# Tuning a minibinder against a halobacterial DUF4242 protein

Our target is a DUF4242 domain-containing protein from Halobacteria: MTNYDVLREFEAGITTEQLEQAVESSGDAIDELRSEGVPMSYLGSQTFLKGDGSIGATMCRYDADSETTLREHSERAGLAVSDIFVVGPPHAGVAPKVSVAPKSA

Our starting design is a minibinder of 84 residues: SEEARKLVEYMERNLADMENAGPTNKKFLQGMFLHSARRLLKIFPGDEEARRLYEEAKGSRDDFERFKEIAERLIERLERLVNQ

The two are predicted to dock like this:
Amino acid sequence: MTNYDVLREFEAGITTEQLEQAVESSGDAIDELRSEGVPMSYLGSQTFLKGDGSIGATMCRYDADSETTLREHSERAGLAVSDIFVVGPPHAGVAPKVSVAPKSA
Amino acid sequence: SEEARKLVEYMERNLADMENAGPTNKKFLQGMFLHSARRLLKIFPGDEEARRLYEEAKGSRDDFERFKEIAERLIERLERLVNQ
Repeated sequence: MTNYDVLREFEAGITTEQLEQAVESSGDAIDELRSEGVPMSYLGSQTFLKGDGSIGATMCRYDADSETTLREHSERAGLAVSDIFVVGPPHAGVAPKVSVAPKSA
Repeated sequence: SEEARKLVEYMERNLADMENAGPTNKKFLQGMFLHSARRLLKIFPGDEEARRLYEEAKGSRDDFERFKEIAERLIERLERLVNQ
């Protein structure tokens, strides 16, 4: 089992109600895969808000046996995949230097 | 069942929300719609008409007017199955 983050981008933004439906669909798809003997667990999501307060992206965390399983899960759930990452070790924050542009993507 | 009725309600809400959505959000709403339909096909696995409409809707995602026409028929068919 590997710890993954799945990025899903919603360019125009989605509502909380739409996110709740998406989480339910994701859970349904996980239940289907587990019933077929494919191990997968949902660990939670981080939302990212647009300026208008709508949800512009989610980073959804899973334990899964492969990236192939994550893509099959997303297809069954009806959810797009913008990217998939293996979760790396945490990195401690560094206090910004004066006038240094912190860094980006 | 109560699960089946909820799934039909999601499909109805998703289709209504698509009317005013931009292209990217249309794709998201279509995905949610098709997921609920797929779940209903597992609940009613013997219905060839619903399966055919599902596959047609899935194949029409790039043509919203065609998708909407098929989606309305699919909702109507699945509502009948849910209500028996």

The site centers on an acidic target helix that presents Glu17, Gln18, Gln21, Glu24, Ser25, Asp28 and Glu32. Beside these, target Phe10, Ile14, Ala22 and Leu79 form a hydrophobic patch. The binder meets this surface with its first two helices.

Nothing here is measured: the structures and outcomes all come from a predictive model. Each step makes one or more substitutions in the best binder so far, the current lead, and is compared with it.

## Helices 1 and 2 along the acidic face

Step 1 is E9G, at a helix 1 glutamate with no lasting contact with the target. The substitution is computed to be favorable, and we carry it forward. Gly9 makes no lasting contact either, but binder Tyr10 moves from target Glu24 to Glu17, binder Asp17 hydrogen-bonds to target Gln18, and binder Phe28 reaches target Leu79. The benefit may be indirect, since no contact at position 9 explains it.

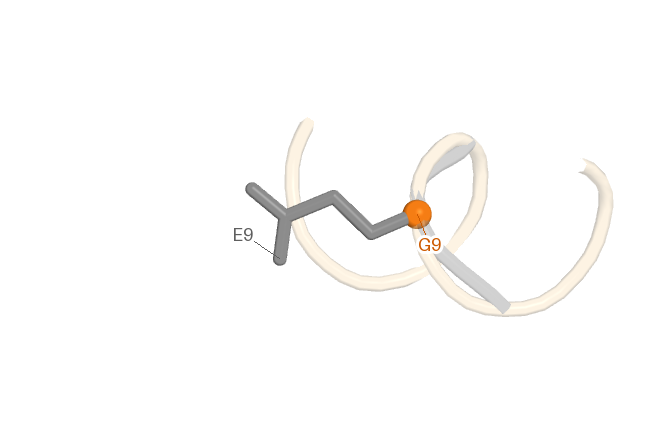
E9G with the earlier binder laid onto the new pose, the old side chain gray and the new residue orange; target residues, blue in close-ups, are too distant to appear. Here and below, any dashes link polar atoms that lie close in one sampled model; some don't hold up in repeat predictions, and the text doesn't count them.

Step 2 pairs H35R with R39M on helix 2. His35 rests against target Glu24 and Ser25 and hydrogen-bonds to Asp28, while binder Arg39 forms salt bridges with both acids. The pair is computed to be strongly unfavorable. The model cannot place this variant reliably, so we can only suspect the lost salt bridges or crowding at position 35.

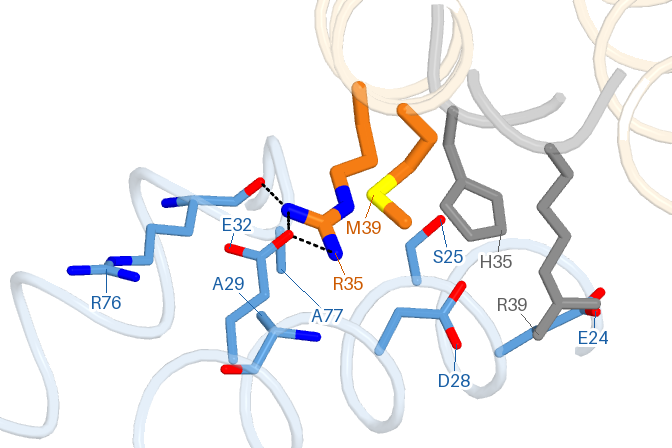
H35R and R39M, with target residues including Glu24, Ser25 and Asp28.

In step 3, K6T and R13K alter two helix 1 salt bridges, from Lys6 to target Glu24 and from Arg13 to target Glu17. The result is computed to be highly unfavorable. Thr6 has no stable partner, and Lys13 only grazes target Glu17. Helix 2 gains salt bridges to target Glu32, but these apparently cannot make up for the losses.

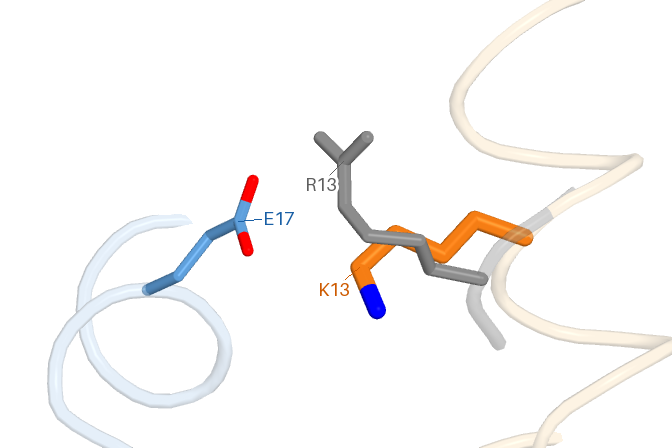
R13K beside target Glu17.

Step 4 combines N14D, H35N and S36A. Asn14 hydrogen-bonds to target Gln21, which binder Ser36 only brushes, and His35 lies against target Glu24, Ser25 and Asp28. Together they are computed to be favorable, and all three join the current lead.

Asp14 keeps the bond to target Gln21. Asn35 hydrogen-bonds to target Ser25 and the Arg76 backbone, and nestles against Ala77. On helix 1, Tyr10 returns to target Glu24 and Arg13 adds a bond to target Gln21. A compact amide plausibly suits the polar niche around position 35, although we cannot separate the three contributions.

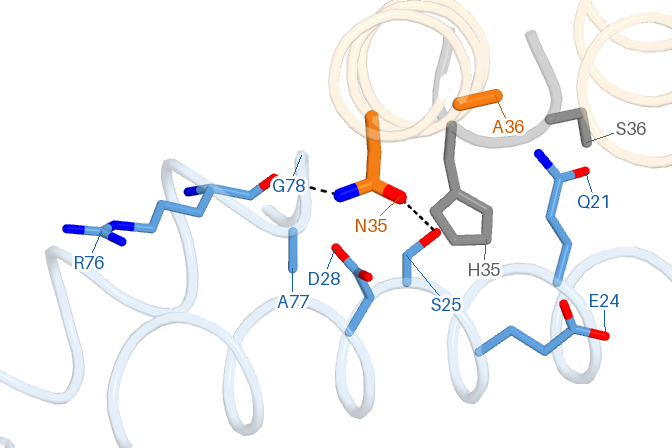
H35N and S36A, with target residues including Gln21, Ser25, Arg76 and Ala77.

## The start of helix 2 and the target loop

Step 5 is N25V alone, replacing an asparagine that hydrogen-bonds to the backbone of target Gly13. This is computed to be unfavorable, so Asn25 stays. Valine leans on target Ala12 instead. Its side chain cannot hydrogen-bond, which may make it a poorer match for exposed loop backbone.

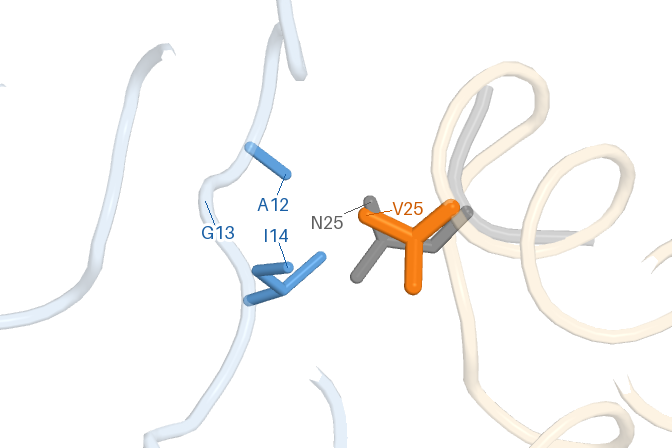
N25V beside target Ala12, Gly13 and Ile14.

Step 6 takes N25V together with K26R and M32R. Asn25 has its bond to target Gly13, Lys26 has no regular partner, and Met32 lies on target Gln21, Ala22 and Leu79. The combination is computed to be very unfavorable, and no trustworthy pose emerges. Pushing a charge into the hydrophobic patch is a likely cost, though M32R is not tested alone.

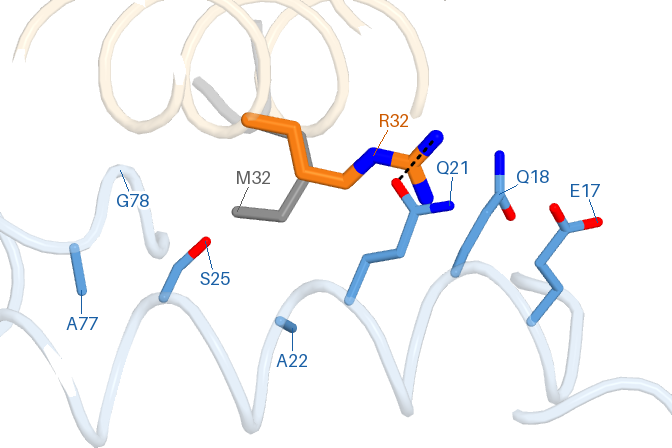
M32R, with target residues including Gln21, Ala22 and Ser25.

For step 7 we have D14P, N25T and R39P. Asp14 bonds to target Gln21 and Asn25 to target Gly13, while Arg39 pairs with target Glu24 and rests on Asp28. These substitutions are computed to be strongly unfavorable, leaving the binder's placement uncertain. Proline lacks the backbone NH that a helix relies on, so both interface helices may be distorted.

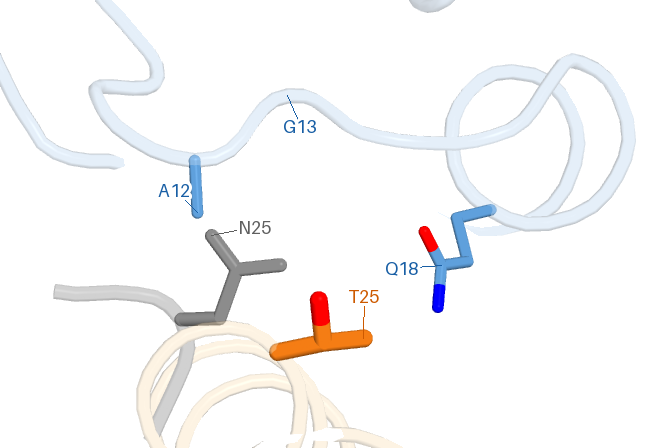
N25T near target Ala12, Gly13 and Gln18.

Step 8 brings N25E, R38Y and S60N. Asn25 again starts from its bond to target Gly13. Arg38 forms a salt bridge with target Glu32 and lies against the like-charged Arg76, and Ser60, on binder helix 3, has no persistent contact. The set is computed to be unfavorable.

Glu25 finds the backbone of target Glu11 and Ala12, and Tyr38 hydrogen-bonds to target Glu32. Those bonds may not repay the lost salt bridge, or binder Met32 slipping off target Leu79.

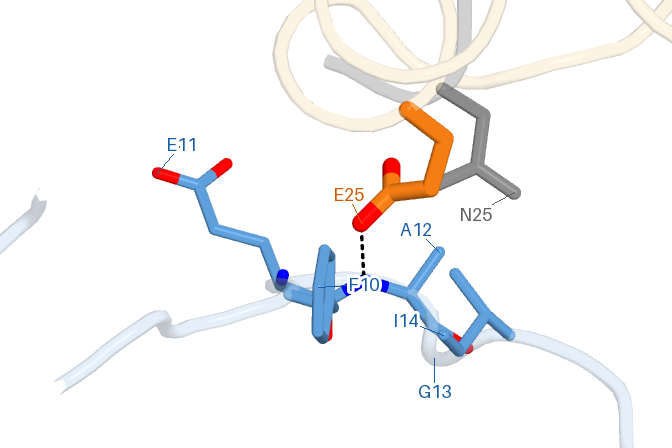
N25E beside the target stretch from Phe10 to Ile14.

## Around target Glu24, Asp28 and Glu32

Step 9 makes N35L and R39E. Asn35 bonds to target Ser25 and the Arg76 backbone, and Arg39 meets target Glu24 and Asp28. The effect is computed to be highly unfavorable, with no dependable pose. Leucine cannot replace the amide's hydrogen bonds, and glutamate would face two acids, so either could be responsible.

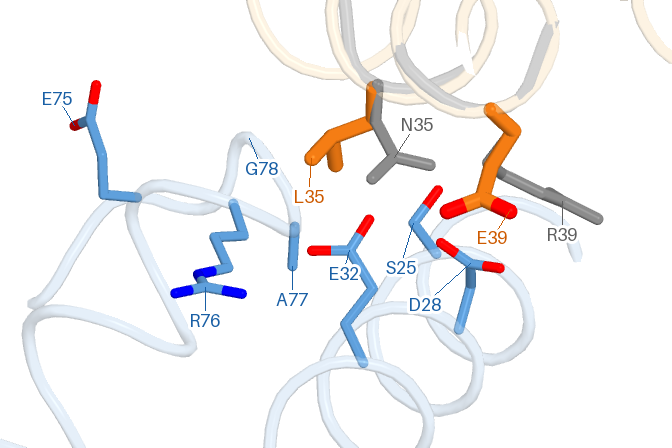
N35L and R39E laid onto the earlier design's pose, with target residues including Ser25, Asp28 and Arg76.

In step 10, G9E restores the original glutamate and comes with Y10R. Gly9 has no target partner, whereas Tyr10 lies across target Gln21 and Glu24 and hydrogen-bonds to the latter. This pair is computed to be unfavorable.

Glu9 stays out of contact, and Arg10 forms a salt bridge with target Glu24 and a hydrogen bond with Ser25. However, binder Lys6 loses its own bridge to that glutamate, and binder Arg13 and Asn25 lose hydrogen bonds. The arginine may simply displace an existing partner, and undoing step 1 may add to the cost.

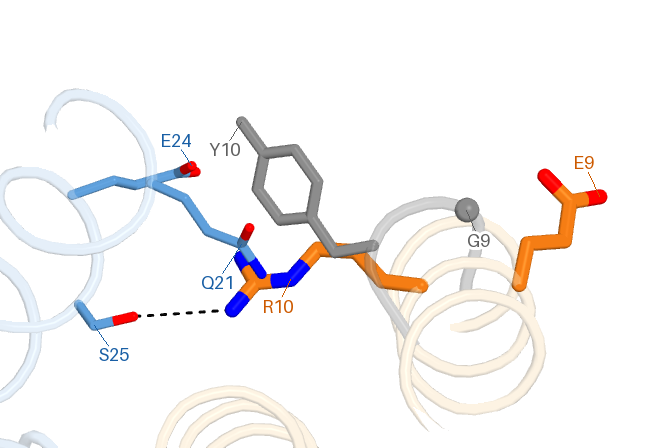
Y10R and G9E, with target Gln21, Glu24 and Ser25.

Step 11 groups K6R, D17Y and R39H. Lys6 and Arg39 both pair with target Glu24, while Asp17 just skims target Gln18. The group is computed to be strongly unfavorable, and the model settles on no clear arrangement. Histidine, shorter and mostly neutral, is probably a weak stand-in for arginine, though the other substitutions may contribute.

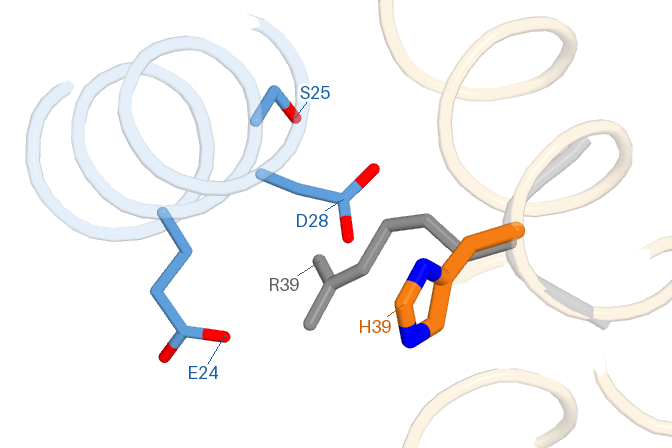
R39H laid onto the earlier design's pose, near target Glu24, Ser25 and Asp28.

With N35R and R39Q, step 12 changes the amide bonded to target Ser25 and Arg76 and the arginine paired with target Glu24. It is computed to be very unfavorable, again without a reliable pose. The net charge is unchanged, which suggests that the placement of charge and bulk matters.

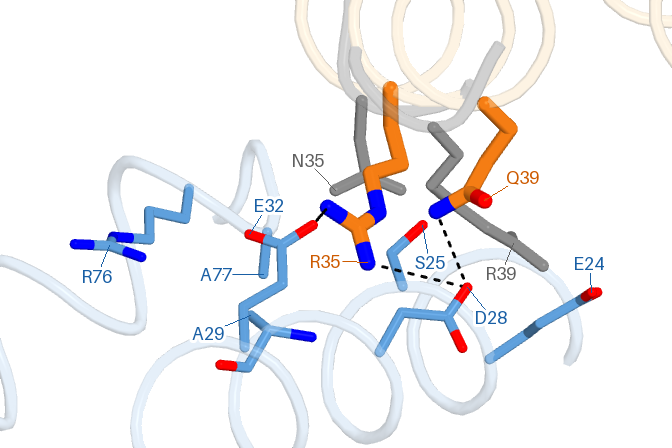
N35R and R39Q, with target residues including Glu24, Ser25, Asp28 and Arg76.

Step 13 is a single substitution, K42L. Lys42, on helix 2, forms salt bridges with target Asp28 and Glu32. Replacing it is computed to be strongly unfavorable. Leu42 makes only glancing contact with target Glu32, and contacts elsewhere hold, so this is good evidence that the acidic pair favors a positive partner.

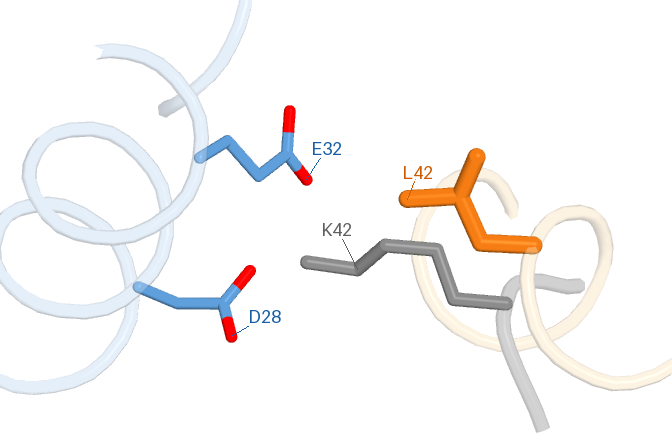
K42L opposite target Asp28 and Glu32.

## The hydrophobic patch and its rim

Step 14 combines K6R, D14Y and F28W. Lys6 pairs with target Glu24, Asp14 bonds to target Gln21, and Phe28 sits among target Phe10, Ile14, Gln18 and Ala22. The variant is computed to be highly unfavorable.

Arg6 and Tyr14 preserve their predecessors' interactions, but Trp28 no longer meets target Ala22. Binder Met32 also leaves target Leu79, and binder Arg13 and Asn25 lose hydrogen bonds. Perhaps the larger side chains keep the surfaces from seating closely.

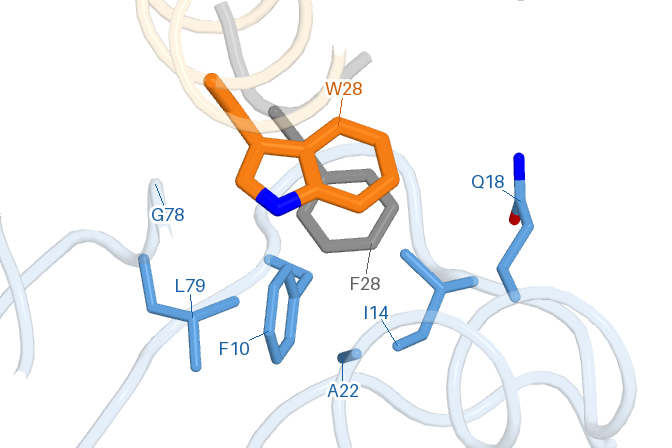
F28W, with target residues including Phe10, Ile14, Ala22 and Leu79.

Step 15 pairs T24S with L29N on helix 2. Thr24 touches and hydrogen-bonds to target Glu11, and Leu29 has marginal contact with target Gln18. The pair is computed to be favorable, and both enter the current lead.

Ser24 only brushes target Glu11 and Ala12, and Asn29 remains marginal at target Gln18. Elsewhere, binder Arg61 gains a salt bridge to target Glu75, and binder Arg38 settles against target Glu32. Binder Asn25 loses its bond to target Gly13, so that bond appears dispensable. These contacts do not clearly explain the gain, since the Arg61 bridge also appears in steps 5 and 10.

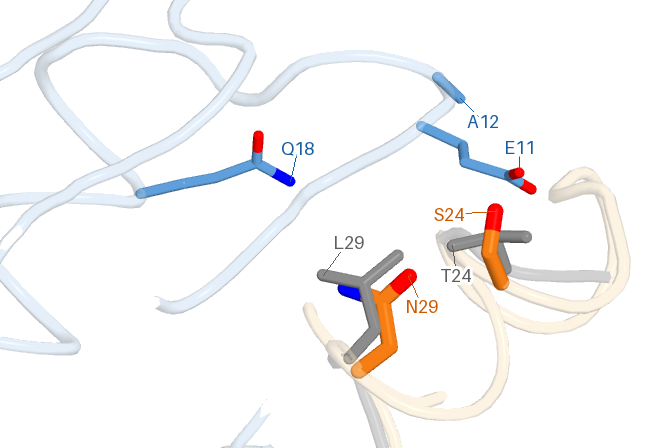
T24S and L29N, with target Glu11, Ala12 and Gln18.

Step 16 makes Y10K, N35R and R61K. Tyr10 covers target Gln21 and Glu24, Asn35 bonds to target Ser25 and Arg76, and Arg61 reaches from a binder loop to target Glu75. The trio is computed to be strongly unfavorable, with no credible placement. Every variant carrying Arg35 ends this way, suggesting that it is too large here, although it never appears alone.

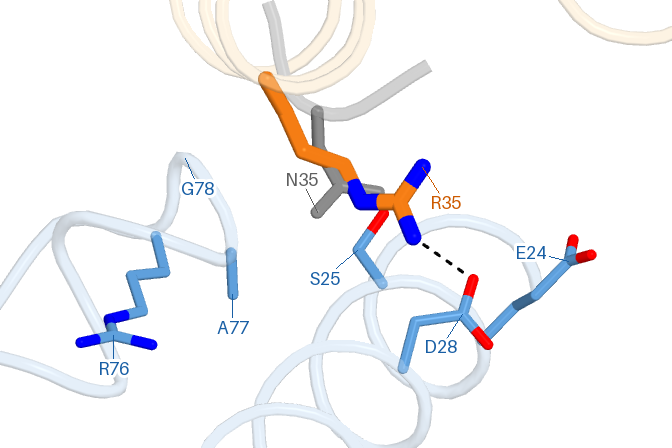
N35R, with target residues including Ser25, Asp28, Arg76 and Ala77.

## The interface as a whole

The best design comes from step 15 and carries E9G, N14D, T24S, L29N, H35N and S36A. It is computed to be far more favorable than the start, and its interface is predicted with confidence.

Its sequence is: SEEARKLVGYMERDLADMENAGPSNKKFNQGMFLNAARRLLKIFPGDEEARRLYEEAKGSRDDFERFKEIAERLIERLERLVNQ

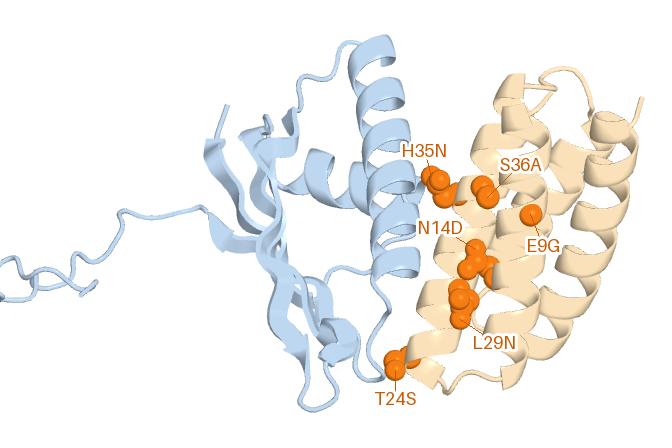
The final complex, with the target pale blue, the binder pale orange and side chains that differ from the start as orange spheres.

So what does this target want? The predictions favor a hydrophobic center, with binder Phe28 and Met32 covering target Phe10, Ile14, Ala22 and Leu79. Next to it, they favor a small polar side chain, Asn35, bonded to target Ser25 and the Arg76 backbone. Binder Tyr10 and Asp14 add hydrogen bonds to target Glu24 and Gln21.

Around that center, they favor long, positive side chains facing the acids: Lys6 and Arg39 at target Glu24, Arg13 at target Glu17, Arg38 at target Glu32, Arg61 at target Glu75, and Lys42 at target Asp28 and Glu32. The case for Lys42 is the clearest, because it is tested alone.

On the binder, the predictions argue against removing those charges or replacing Asn25 with valine. Combined substitutions also warn, less certainly, against proline within the helices, a charge at position 32, and extra bulk at position 28 or 35.